The site on this universal stress protein from Actinomycetota poses a mixed chemical problem. Acidic helical surfaces lie beside loops bearing prolines and other nonpolar groups, so a binder must cover greasy patches without leaving buried charges unpaired.

Target sequence: MGYRNVIVGTDGSETAELAVRHAAHLALAFGARLTIVTAFAPQPAAPTDIAEVPEDLKWRITDSAAADERAESAQRIAKELGVKDVRRRTSSGDPAAAIIDVAEDTGGDLIVVGSKGMASPSRFVLGSVPNKVSHHTPCDVMIVHTAS

Starting minibinder, 94 residues: MEMSEILKEIIEEYNADKDEYFFQVNDKDGNTIKIQAIKNKEQIDEFLKELGKIRVRKNSKYYVDLVYYETGESITAIFTYDENGKLVKTRVFD

All structures and binding outcomes here are computational estimates, and none has been measured. Mutations are always in the binder, and each variant is built on and compared with the best design so far.

## Variant 1: Phe22→Ser/Thr32→Ile/Tyr69→Phe

Phe22 in the first strand and Tyr69 in a loop have no steady target contact, while loop residue Thr32 grazes target Ile61. With these mutations, the modelled complex seems about as tightly bound, and they are dropped.

Ile32 rests against target Pro42, Gln43 and Pro44, Phe69 meets target Pro54 and Leu57, and Ser22 brushes target Val53. Gains and losses may be cancelling.

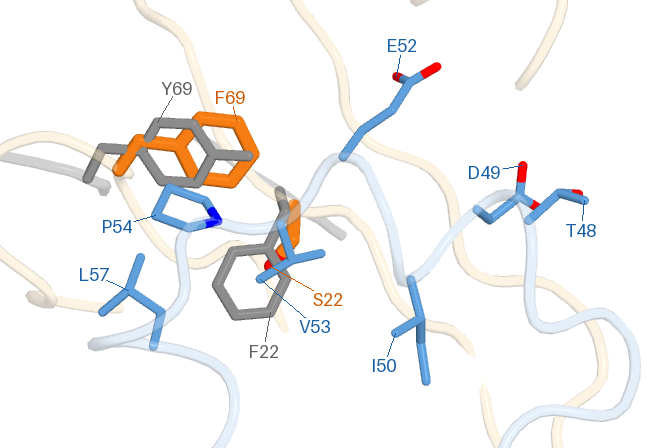
Tyr69→Phe and Phe22→Ser near target Val53, Pro54 and Leu57, with old side chains gray, new ones orange and target residues blue. Only one of the repeated predictions is pictured each time, with dashes for its possible hydrogen bonds; the discussion ignores those that don't recur across predictions.

## Variant 2: Lys61→Ala

Lys61, in the third strand, lies against target Asp101 and forms salt bridges with it and target Asp105. For this variant, predicted binding deteriorates sharply.

No reliable pose emerges. A methyl group cannot pair with carboxylates, which probably explains the loss.

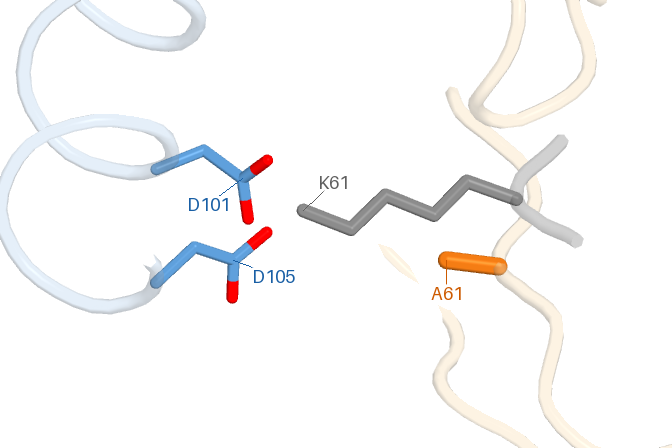
Lys61→Ala beside target Asp101 and Asp105.

## Variant 3: Tyr63→Ser

On the same strand, Tyr63 hydrogen-bonds to target Asp101. In the model, serine seems to hurt binding.

The binder's placement becomes uncertain. Serine keeps a hydroxyl, so the ring's reach or packing surface may be what matters.

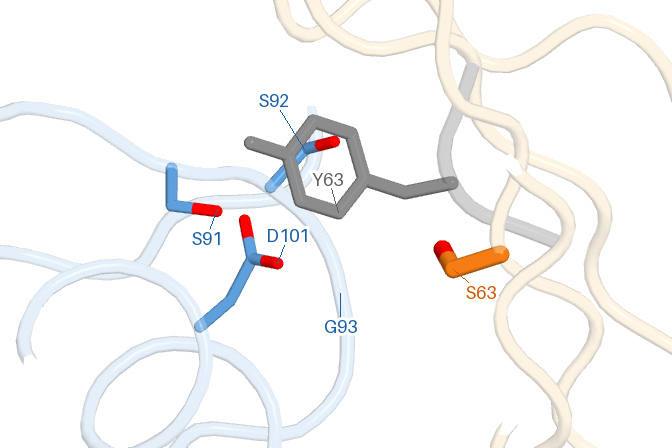
Tyr63→Ser near target Ser91, Ser92 and Asp101.

## Variant 4: Ile78→Tyr

Ile78, in the fourth strand, sits against target Asp101. Predicted affinity for the tyrosine variant falls steeply.

There is no dependable pose to inspect, but the larger ring may not fit a space that suits a compact, branched side chain.

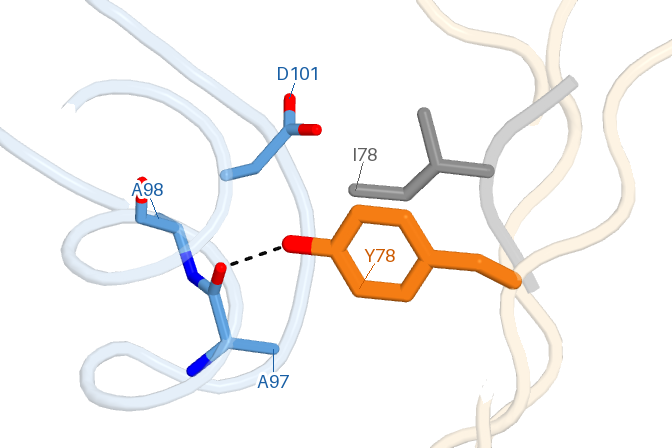
Ile78→Tyr near target Ala97, Ala98 and Asp101.

## Variant 5: Lys39→Asp

This mutation reverses the charge of a loop residue with no steady target partner. The variant is predicted to be about as effective a binder and is not kept.

Asp39 also finds no lasting partner. Binder Phe22 gains contact with target Pro54, and binder Ala37 with target Glu52, without evident benefit.

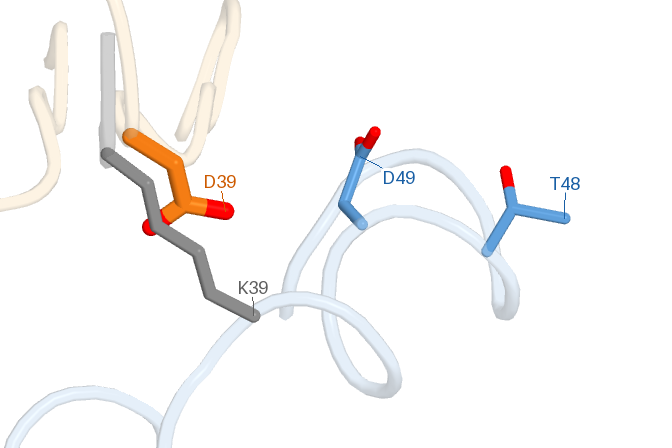
Lys39→Asp with target Thr48 and Asp49.

## Variant 6: Tyr69→Phe

Tyr69, which lacks steady target contact, now loses its hydroxyl with no accompanying mutations. The modelled complex seems much more tightly bound, making this the best design so far.

Phe69 settles onto target Val53 and Pro54, and the pose shifts. Binder Asn26 and Tyr63 reach target Phe40, and binder Thr32 hydrogen-bonds to the backbone of target Gln43. A ring without a hydroxyl is probably easier to bury on this nonpolar patch. The other mutations in variant 1 apparently masked the benefit.

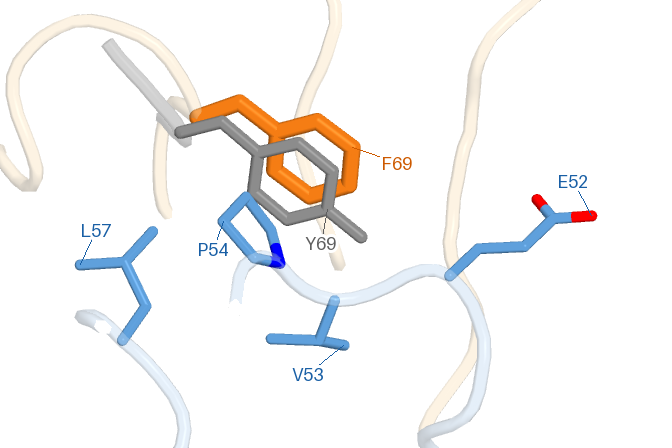
Tyr69→Phe near target Val53 and Pro54, with the old binder laid onto the new pose.

## Variant 7: Lys61→Arg

Lys61 still pairs with target Asp101 and Asp105, and arginine preserves its charge. For this variant, binding is expected to deteriorate greatly.

The complex cannot be modelled with confidence. Together with the alanine result, this suggests that lysine's shape matters as well as its charge.

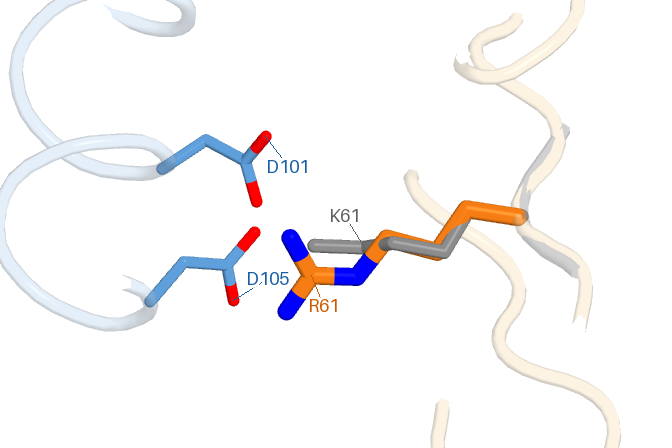
Lys61→Arg beside target Asp101 and Asp105, with the variant laid onto the earlier design's pose.

## Variant 8: Val92→Leu

Val92, in the fifth strand, only skims target His136. Leucine seems binding-neutral in the prediction, so valine stays.

Leu92 makes the same glancing contact, while binder Ile35 loses its packing against target Ile50. The position may be too peripheral for an extra carbon to matter.

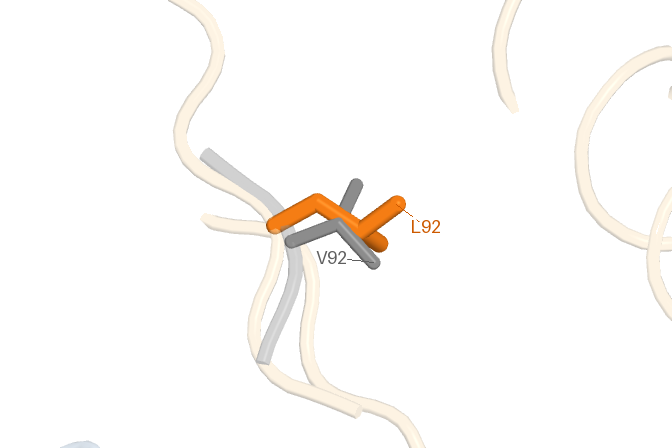
Val92→Leu, with no target residue close enough to be drawn.

## Variant 9: Ala37→Val/Arg91→Gln/Val92→Ala

Fifth-strand Arg91 forms a salt bridge with target Glu104 and hydrogen-bonds to the backbone of target His136. Val92 grazes that histidine, and second-strand Ala37 grazes target Glu52. Predicted affinity drops sharply.

No trustworthy pose results. Losing arginine's charge and reach is a plausible cause, although the three mutations cannot be separated.

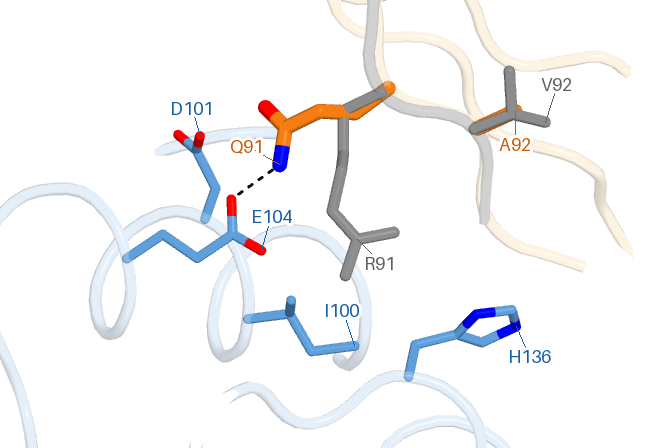
Arg91→Gln and Val92→Ala near target Glu104 and His136.

## Variant 10: Ile78→Pro

Proline replaces the strand isoleucine that leans on target Asp101. The variant is predicted to be a far weaker binder.

Pro78 scarcely reaches that aspartate, and binder Asp65 loses its packing against target Gly93. New contacts elsewhere do not compensate. Proline lacks a backbone amide hydrogen, so it may disturb the strand as well as the fit.

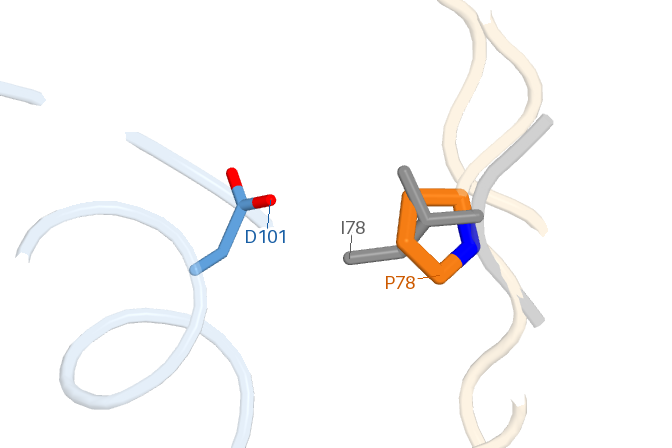
Ile78→Pro beside target Asp101.

## Variant 11: Asp65→Ser/Thr76→Tyr/Ile78→Arg

Third-strand Asp65 hydrogen-bonds to target Ser92 and the backbone of target Gly93. On the fourth strand, Thr76 covers target Ala97 and Ile78 meets target Asp101. With these mutations, the computed complex seems far more loosely bound.

Its geometry is unresolved. Crowding by larger side chains and lost hydrogen bonds could both contribute.

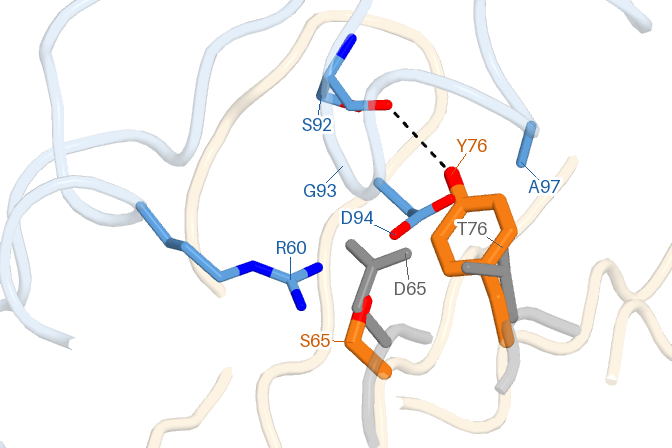
Thr76→Tyr and Asp65→Ser near target Ser92, Gly93 and Ala97.

## Variant 12: Tyr63→Gln/Phe69→Met/Glu70→Tyr

Tyr63 contacts target Phe40, Ser92 and Asp101, Phe69 covers target Val53 and Pro54, and loop residue Glu70 has no steady partner. Predicted binding deteriorates severely.

The model offers no convincing pose. Removing two interface rings may cost packing, but no single mutation can be blamed.

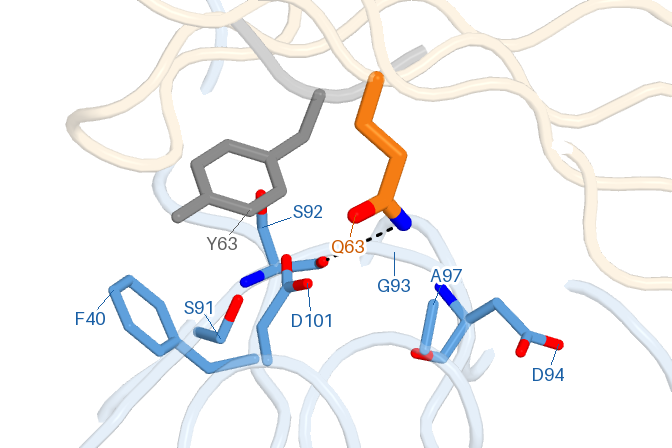
Tyr63→Gln near target Phe40, Ser92 and Asp101.

## Variant 13: Thr71→Phe

Thr71 occupies a loop and makes no consistent target contact. Phenylalanine here seems to hurt computed binding badly.

Phe71 gains no steady partner, while binder Asn26 and Tyr63 lose their packing against target Phe40, and binder Asp65 loses its hydrogen bond to target Ser92. Local contacts do not explain these indirect losses.

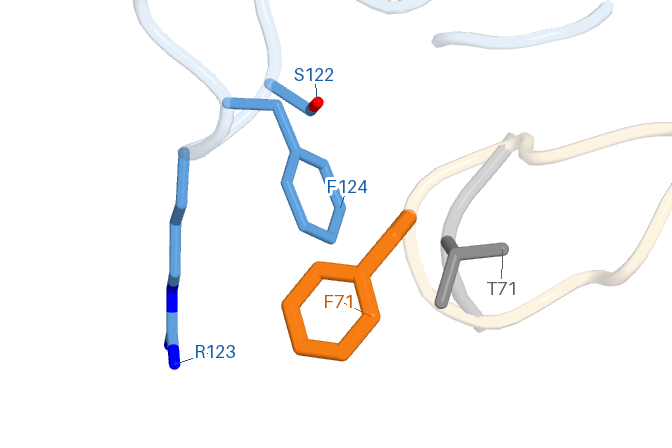
Thr71→Phe with target Ser122, Arg123 and Phe124.

## Variant 14: Gln24→Thr

Gln24, in the first strand, lightly brushes target Pro42, Arg60 and Ile61. Predicted affinity goes up, and Thr24 joins Phe69 in the best design so far.

Thr24 nestles against target Pro42, although binder Ile35 and Asp65 lose some packing. Threonine generally suits strands, and its methyl group may complement the proline ring.

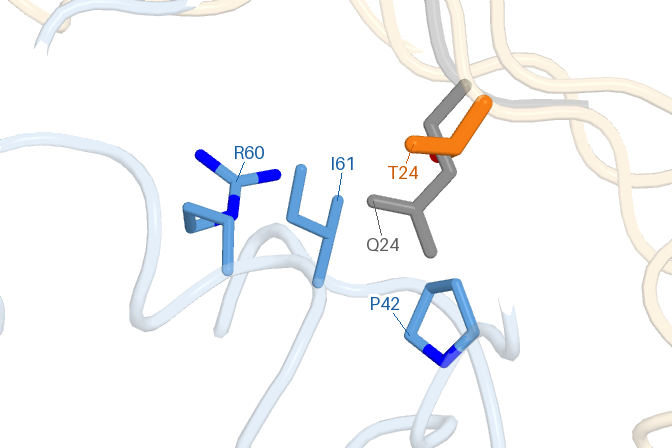
Gln24→Thr near target Pro42, Arg60 and Ile61.

## Variant 15: Asn26→Phe

Further along the first strand, Asn26 rests on target Phe40. The phenylalanine variant is predicted to bind about equally well and is set aside.

Phe26 spreads over target Phe40, Pro42 and Gly93. The contacts do not reveal why this broader packing brings no clear gain.

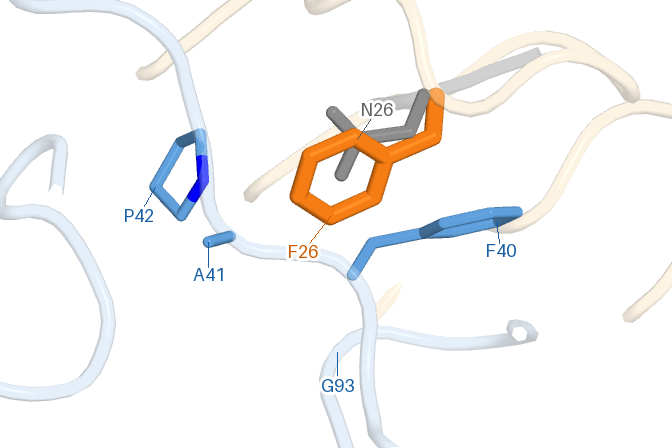
Asn26→Phe near target Phe40, Pro42 and Gly93.

## Variant 16: Glu73→Trp/Ile78→His/Arg91→Asn

Fourth-strand Glu73 has no steady partner, Ile78 touches target Asp101, and Arg91 links target Glu104 and His136. With these mutations, the modelled complex seems much more loosely bound.

Trp73 reaches target Ser128, and His78 contacts target Ser92, Ala97 and Asp101. Asn91 hydrogen-bonds to target Glu104, but the salt bridge and the bond to target His136 are gone. Those losses may outweigh the additions, though no mutation is isolated.

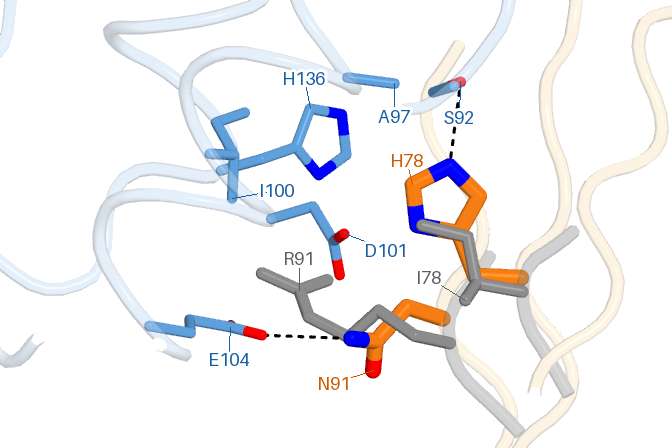
Ile78→His and Arg91→Asn near target Ser92, Asp101, Glu104 and His136.

## Variant 17: Glu20→Asp/Asn26→Phe/Gly30→Lys

Loop residue Glu20 has no steady target contact. Asn26 rests on target Phe40, which binder loop residue Gly30 just brushes. Predicted binding improves, and all three mutations are kept.

Lys30 lies along target Phe40 and Thr90 and forms a salt bridge with target Asp68. Phe26 covers target Phe40, Pro42, Ser91 and Ser92, while Asp20 stays unengaged. Binder Asp65 gains a salt bridge with target Arg60, and binder Tyr63 lets go of target Phe40 and Asp101. Since Phe26 alone is neutral, lysine's nonpolar stem and charged tip may supply the gain, but cooperation among the mutations remains possible.

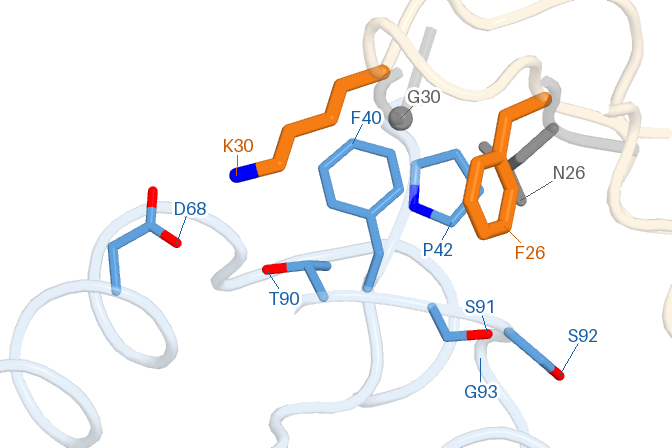
Asn26→Phe and Gly30→Lys near target Phe40, Pro42, Asp68 and Thr90.

## The resulting design

The best design overall carries Glu20→Asp/Gln24→Thr/Asn26→Phe/Gly30→Lys/Tyr69→Phe. Its interface is confidently modelled, and its predicted binding is far better than the starting design's.

Final sequence: MEMSEILKEIIEEYNADKDDYFFTVFDKDKNTIKIQAIKNKEQIDEFLKELGKIRVRKNSKYYVDLVYFETGESITAIFTYDENGKLVKTRVFD

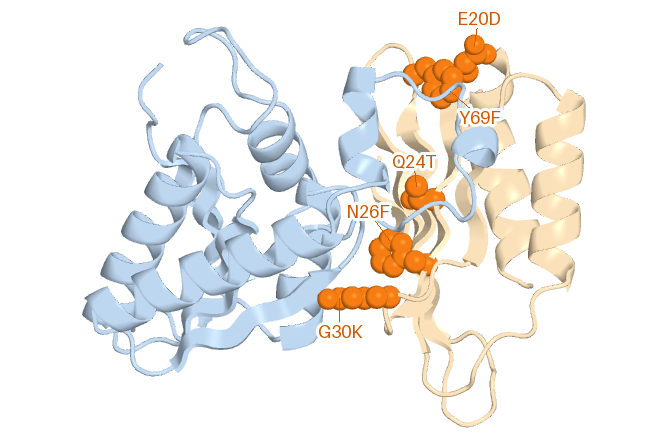
The final complex, with the target pale blue, the binder pale orange and side chains that differ from the start as orange spheres.

## What this target wants

The predictions favor positive side chains facing the target's acidic helices: binder Lys61 at target Asp101 and Asp105 and, on evidence from combined mutations, binder Arg91 at target Glu104 and binder Lys30 at target Asp68.

Against the target's loops, they favor nonpolar packing, with binder Phe69 on target Val53 and Pro54 and compact binder Thr24 on target Pro42. In the middle of the binder's sheet, they favor aromatic Tyr63 and branched Ile78, probably supported by the polar bonds of Asp65.

They argue against alanine or even arginine at binder position 61, serine at 63, tyrosine or proline at 78, and phenylalanine at 71. Added contacts alone do not ensure better predicted binding, and a mutation from a neutral combination can be worth testing by itself.